Side-chain substitutions in a minibinder against a Clostridium nucleotidyl transferase family protein

The target is a nucleotidyl transferase family protein from Clostridium, possibly one domain of it.

Target sequence: MDINDLYFLSVKLNEININWALGGSLLLYFNKILDNPRDIDILVNYEESKKVNDILCNYGECRNMNSKAPYETESFYNYKINNTEVDIIGSFKIAHERGIYSYILDEEAISQYISINNIQIPLSSIEDWYILYQLIPGREKKVSIIEEYFNENGVSNPKLIKRALDQPLPKSVIKKCLKLL

Starting binder sequence: MKITEEEVLEILREARELMSKDIKSAEEAREFIKNNKGFYAKVLKKQFGQFSEEELAKLIKRL

Modelled complex:
Amino acid sequence: MDINDLYFLSVKLNEININWALGGSLLLYFNKILDNPRDIDILVNYEESKKVNDILCNYGECRNMNSKAPYETESFYNYKINNTEVDIIGSFKIAHERGIYSYILDEEAISQYISINNIQIPLSSIEDWYILYQLIPGREKKVSIIEEYFNENGVSNPKLIKRALDQPLPKSVIKKCLKLL
Amino acid sequence: MKITEEEVLEILREARELMSKDIKSAEEAREFIKNNKGFYAKVLKKQFGQFSEEELAKLIKRL
Repeated sequence: MDINDLYFLSVKLNEININWALGGSLLLYFNKILDNPRDIDILVNYEESKKVNDILCNYGECRNMNSKAPYETESFYNYKINNTEVDIIGSFKIAHERGIYSYILDEEAISQYISINNIQIPLSSIEDWYILYQLIPGREKKVSIIEEYFNENGVSNPKLIKRALDQPLPKSVIKKCLKLL
Repeated sequence: MKITEEEVLEILREARELMSKDIKSAEEAREFIKNNKGFYAKVLKKQFGQFSEEELAKLIKRL
């Protein structure tokens, strides 16, 4: 992953004045949880996803992708911008045995801002991604790494874990969330 | 899906470890949950609606 591609993407996203947040492995990287992020994952609300796609298709290959089980995400666009894969995830949703979990992108969902060359980049939260990674098949290593981080540093945003518990979650996820509160 | 009273107690027995490192034993964890039973009853009610908050609070006191 090339940091200059993140900078370029962030400039374009800020210019169109939408609510967005950086997630996935780059969120973990900037919190010093992960060393080698490969992809850029961007969270947006569904109603803004077409506007984002209309801009970004000018700068790389663009694929509109249908959600496949367990994902119920309302829109999903994948791009190759320079040498970096970029996912634009519009209203992220995941089905599980007790219902559908919806990631909520609002003011409370932004844990911090980072600055790259005077461009502000909104970060999602480790707490939200802790829950998302437990629901995404095959992400057990990321769940474990985040648990180690919480054991060493505590939970900075317990309100986000409380908010997640307002939606149906698997029993195992409920137990892990209650351990943090 | 239905959950039993014993399953609720088991979730609570396994759940509490404060990441602030202030709780150092299972007994301290149970006492913390008992002292905050309203919060835990509310969460469990939202997740497992077959119980009332009052029923859950009474169950937590047995912890």

All structures here are computed models, and the binding outcomes drawn from them are predictions, not measurements.

The first mutant carries E14D. Glu14, in the binder's first helix, lies against the target's Lys175 and forms a salt bridge with it. The substitution is predicted to be damaging, and the starting design is kept. The mutant cannot be placed reliably on the target. Aspartate keeps the charge but is one methylene shorter, so reach may be the problem in this setting.

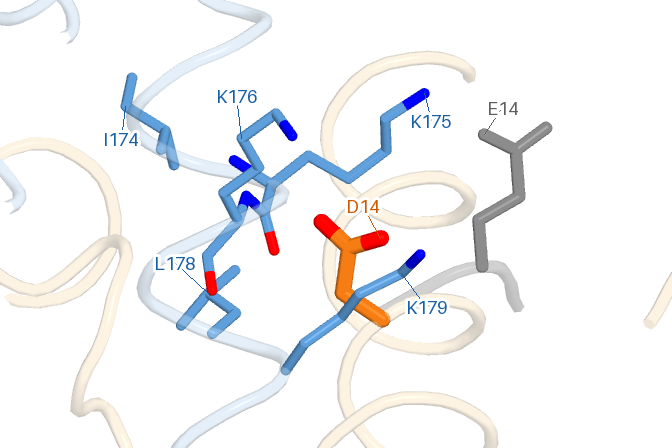
E14D near target Lys175, overlaid on the earlier pose, with the old side chain gray, the new one orange and target residues blue. Each close-up shows one of several predicted models, with close polar atoms joined by dashes; the description keeps to bonds found in a majority of the models.

The next mutant combines M19K, E31Q, F32H and V43I. Met19, in the first helix, touches the target's Phe150, Asn151 and Leu180. In the second helix, Glu31 has no steady partner, Phe32 grazes target Leu181, and Val43 rests against target Leu165. Together the substitutions are expected to help, and all four are carried forward. Lys19 lies along Lys179 and hydrogen bonds to its backbone, while His32 bonds to the backbone of Leu181. Ile43 stays against Leu165, and Gln31 remains unengaged. The binder's Leu18 also gains contact with Lys176, and its Asp22 forms a salt bridge with Lys179. Polar anchoring at the end of the target chain may contribute, though no single substitution can be credited here.

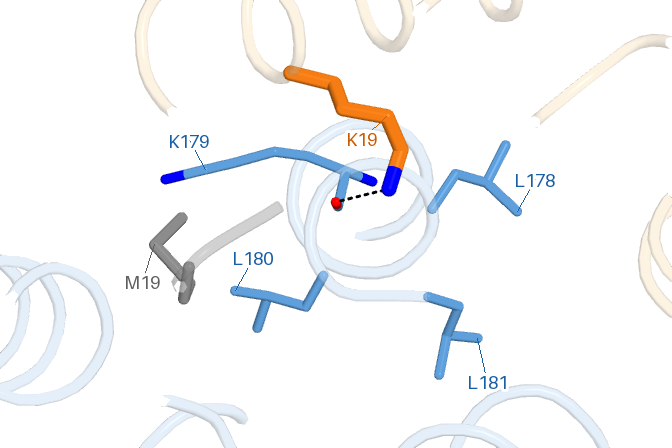
M19K beside target Leu178, Lys179, Leu180 and Leu181, with the old binder overlaid on the new pose.

Now E14D returns, paired with D22S. In the first helix, Glu14 still forms its salt bridge with target Lys175, and Asp22 forms one with target Lys179. The pair is predicted to be strongly advantageous, giving a new best design so far. Asp14 retains both the contact and the salt bridge with Lys175, Ser22 hydrogen bonds to Asn151, and the binder's Ile43 now reaches Leu178 too. The helix may sit slightly differently, letting the shorter acid fit. Since E14D alone was predicted to hurt the starting design, its effect may depend on its surroundings, or D22S may outweigh it.

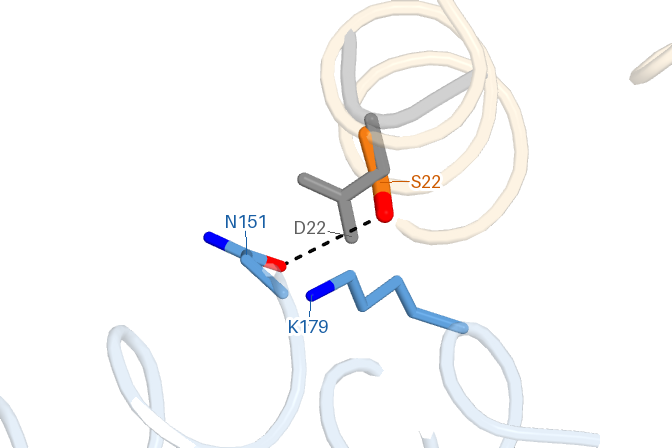
D22S with target Asn151 and Lys179.

L44R changes a second-helix leucine that only brushes the target's Ile174 and Leu178. This is expected to hurt badly, so Leu44 stays. No dependable complex emerges. A long, charged side chain probably suits this hydrophobic neighborhood poorly, and the leucine may also support the binder's own fold.

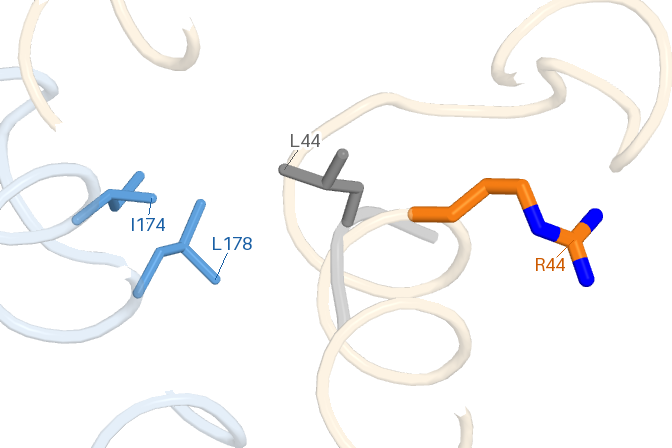
L44R near target Ile174 and Leu178, overlaid on the earlier pose.

I43V restores the original valine in the second helix, where Ile43 lies against target Leu165 and Leu178. The prediction is that this is severely damaging, and isoleucine is retained. Val43 touches the same leucines, so the partners alone do not explain the result. Isoleucine's extra carbon plausibly fills the space between them better.

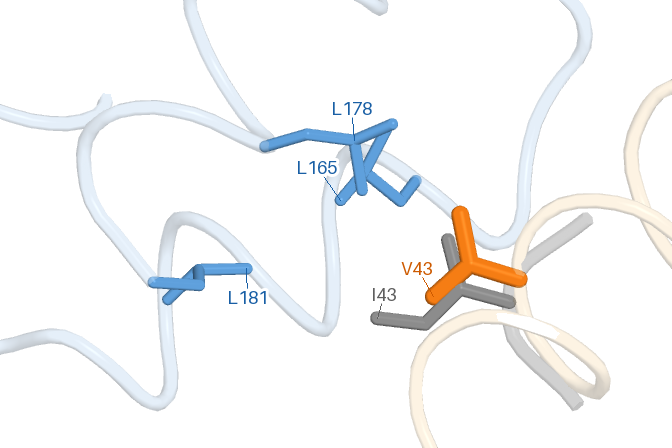
I43V among target Leu165, Leu178 and Leu181.

Consider L18W with F39I. Leu18, in the first helix, lies across the target's Lys175, Lys176 and Lys179, while Phe39, in the second, meets Lys162 and Leu181. The combination is predicted to be highly damaging and is dropped. Trp18 keeps only Lys179, and Ile39 hardly reaches Leu181. The binder's Tyr40 gains a hydrogen bond to the backbone of Leu178, but Ala15 loses its contact with Lys175 and Ser22 its bond to Asn151. The bulky indole may displace the first helix, or the shorter, branched isoleucine may leave a gap.

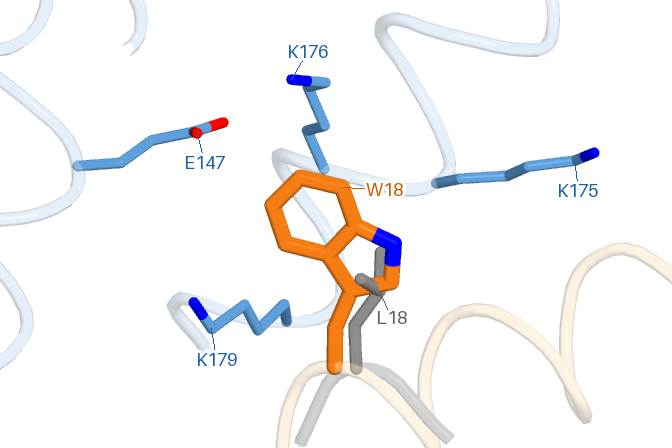
L18W with target Glu147, Lys175, Lys176 and Lys179.

Another mutant joins E7K and D14S. Both original residues are first-helix acids in salt bridges, Glu7 with target Lys171 and Asp14 with target Lys175. These substitutions are expected to hurt greatly, and neither is kept. Modeling yields no trustworthy placement. Reversing one charge and removing the other likely spoils the match to this lysine-rich helix, although their separate costs are unknown.

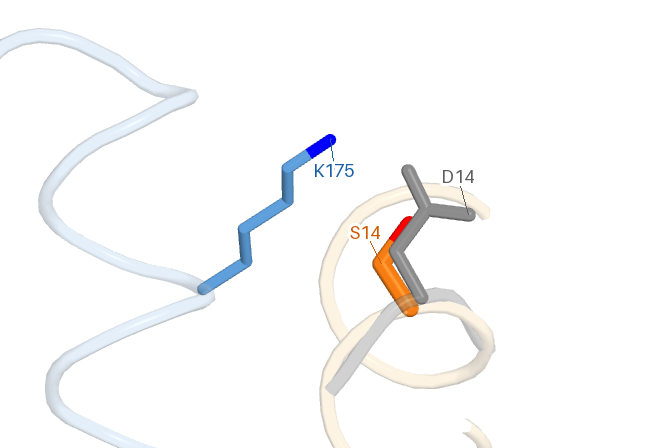
D14S near target Lys175, overlaid on the earlier pose.

F39M acts alone on the second-helix phenylalanine that contacts target Lys162 and Leu181. It is predicted to be advantageous, and this mutant becomes the best design so far. Met39 keeps both partners, and the binder's His32 now rests against Leu181 in addition to bonding with its backbone. A flexible, unbranched side chain may fit here better than a rigid ring, allowing its neighbor to settle closer.

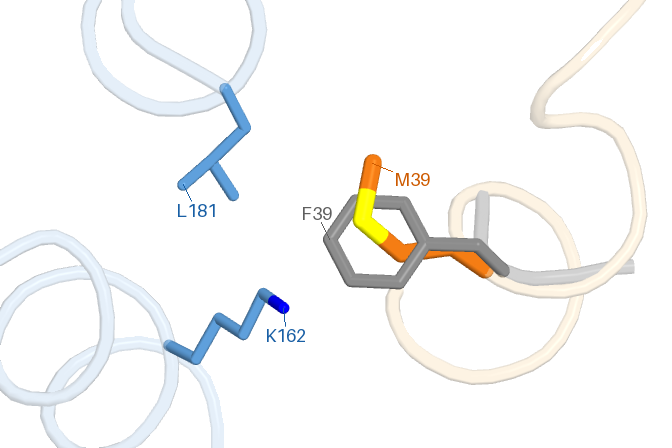
F39M with target Lys162 and Leu181.

The following mutant makes D14E, A15S, Y40F and F48M together. In the first helix, Asp14 pairs with target Lys175, and Ala15 sits against Lys175 and Leu178. Tyr40, in the second helix, also touches Leu178, and the loop residue Phe48 meets the target's Arg98 and Ile174. A large loss in binding is predicted, so the set is discarded. The binder's position becomes uncertain, leaving no contacts to interpret. Serine's hydroxyl beside a leucine, or the loss of the ring at 48, could be costly, but the cause cannot be isolated.

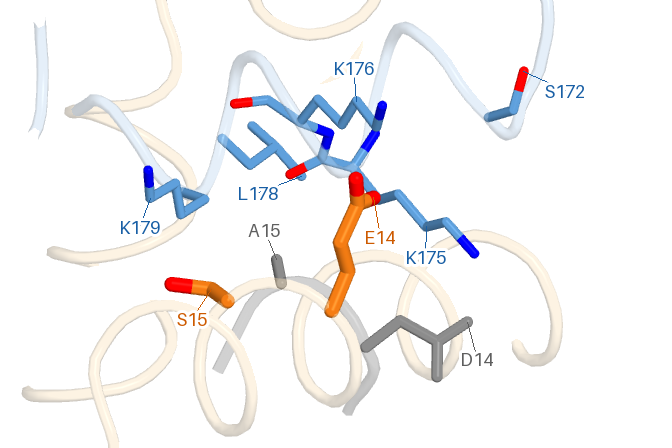
A15S and D14E near target Lys175 and Leu178, overlaid on the earlier pose.

Next come E7D, M39L, Y40H and L44F. Glu7, in the first helix, forms the salt bridge to target Lys171. Along the second helix, Met39 contacts the target's Lys162 and Leu181, Tyr40 leans on Leu178, and Leu44 skims that same leucine. The group is expected to be very damaging, and the best design so far stands. Again there is no reliable complex. Reshaping several neighboring side chains may disrupt the hydrophobic fit, and the shorter acid may fall short of Lys171.

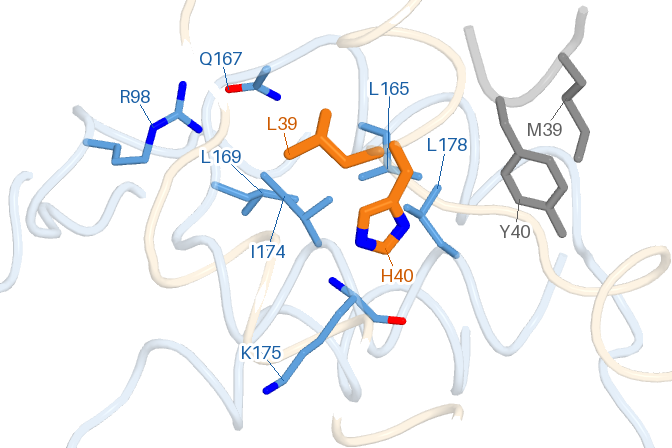
M39L and Y40H near target Leu165, Ile174 and Leu178, overlaid on the earlier pose.

Q47F replaces a glutamine in the second helix. Gln47 hydrogen bonds to target Arg98 through both its backbone and its side chain, bonds to the target backbone at Leu165, Gln167 and Leu169, and nestles against Pro168 and Ile174. Phenylalanine is predicted to hurt severely and is not adopted. The mutant finds no convincing position on the target. A glutamine amide can both donate and accept hydrogen bonds, whereas a phenyl ring probably crowds this loop and leaves its polar groups unpaired.

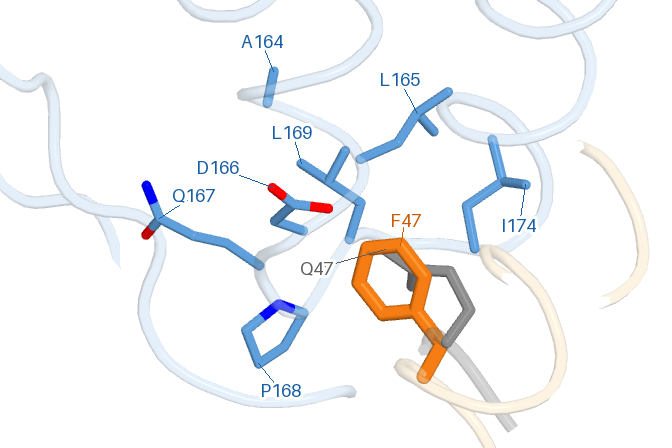
Q47F with target Leu165, Gln167, Pro168, Leu169 and Ile174.

Q47F is then combined with E7Y, altering both the glutamine bonded to the target loop and the glutamate paired with target Lys171. This too is predicted to be strongly damaging, and both original residues remain. The placement is again unreliable. Because Q47F alone gives such an outcome, we learn little about Tyr7 except that it offers no rescue.

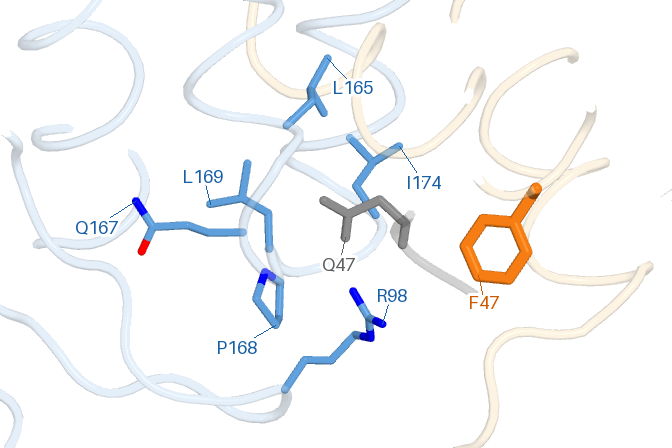
Q47F near target Arg98, Gln167, Pro168 and Leu169, overlaid on the earlier pose.

Q47M puts methionine in place of the same glutamine, with its bonds to target Arg98 and the loop backbone. The substitution is expected to hurt, though less than phenylalanine, and Gln47 is kept. Met47 touches Leu165 and Ile174, but the hydrogen bonds vanish. The binder's Ile43 also loses Leu178, and its Phe48 loses Ile174. Methionine resembles glutamine in size and flexibility, which suggests that shape allows a partial fit while the amide secures the arrangement.

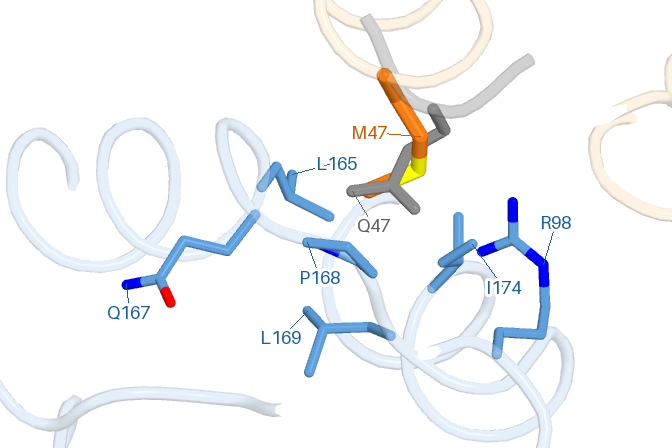
Q47M with target Arg98, Leu165, Pro168 and Ile174.

M1N changes the binder's N-terminal residue. Met1 touched target Arg98 and Lys171 in the starting design but by now has no persistent contact. Asparagine is predicted to be tolerated, with no clear gain, so it is not carried forward. Asn1 likewise finds no steady partner, as would be expected of a loose chain end.

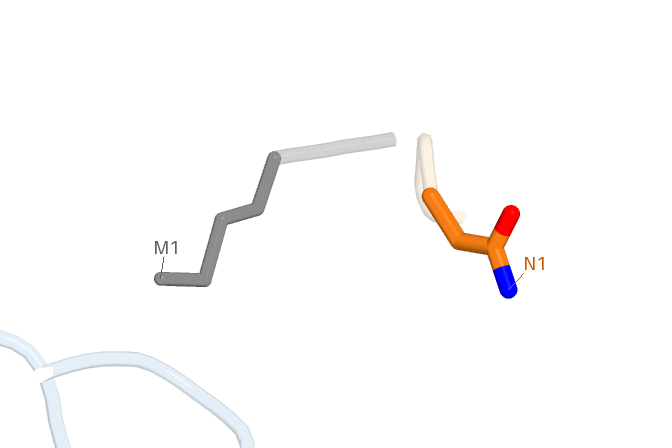
M1N, with the old binder overlaid on the new pose and no target residue close enough to draw.

M1L and S22R together alter that free terminus and the first-helix serine that hydrogen bonds to target Asn151. Predicted binding is essentially unchanged, and the best design so far is retained. Leu1 touches Arg98, while Arg22 lies against Asn151 and Leu180 and bonds to the backbone of Lys179. The binder's Leu18, however, loses Lys176. Gains and losses may cancel, so added contacts need not mean tighter predicted binding.

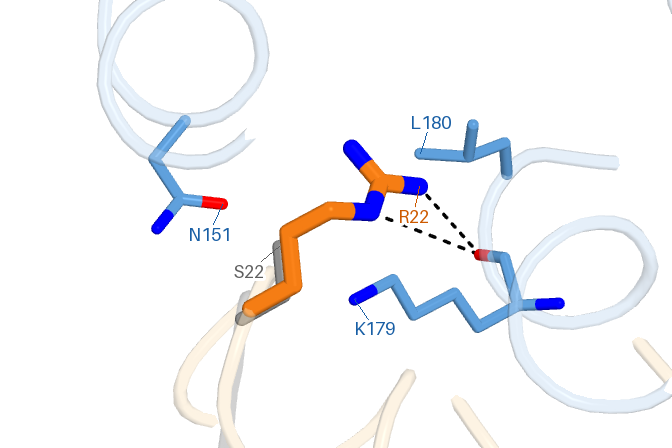
S22R with target Asn151, Lys179 and Leu180.

The best design overall carries E14D, M19K, D22S, E31Q, F32H, F39M and V43I. Its modeled interface is confident, and it is predicted to bind far better than the starting design.

Final binder sequence: MKITEEEVLEILRDARELKSKSIKSAEEARQHIKNNKGMYAKILKKQFGQFSEEELAKLIKRL

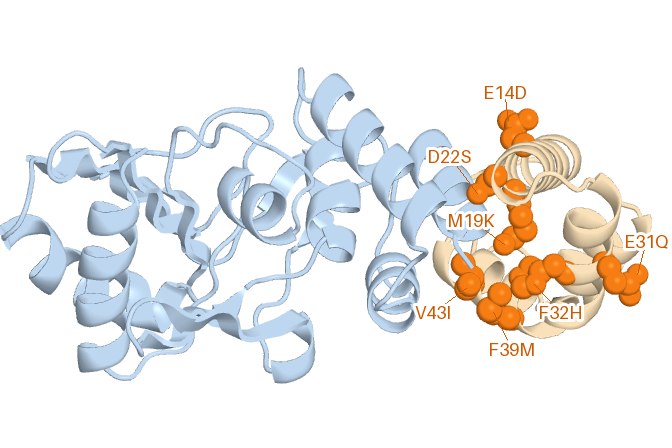
The final complex, with the target pale blue, the binder pale orange and side chains that differ from the start as orange spheres.

For this target, the predictions favor glutamine at binder position 47, bonding to Arg98 and the backbone of Leu165, Gln167 and Leu169. Around it they favor closely fitted hydrophobic side chains, especially Ile43 against Leu165 and Leu178, and Met39 against Lys162 and Leu181. Leu44 is preferred to arginine despite its light contact. Ala15, Leu18, Tyr40 and Phe48 complete this surface in the model, though they were changed only in combinations.

The predictions also favor acids at binder positions 7 and 14, facing the target's Lys171 and Lys175, while the binder's Lys46 pairs with Asp166. Lys19 and His32 supply hydrogen bonds to the target's terminal backbone, and Ser22 bonds to Asn151, although positions 22 and 1 appear to allow some variety. The modeled outcomes argue against a nonpolar residue at 47, a smaller one at 43, arginine at 44, tryptophan at 18 combined with isoleucine at 39, and giving up both acids opposite the target's lysines.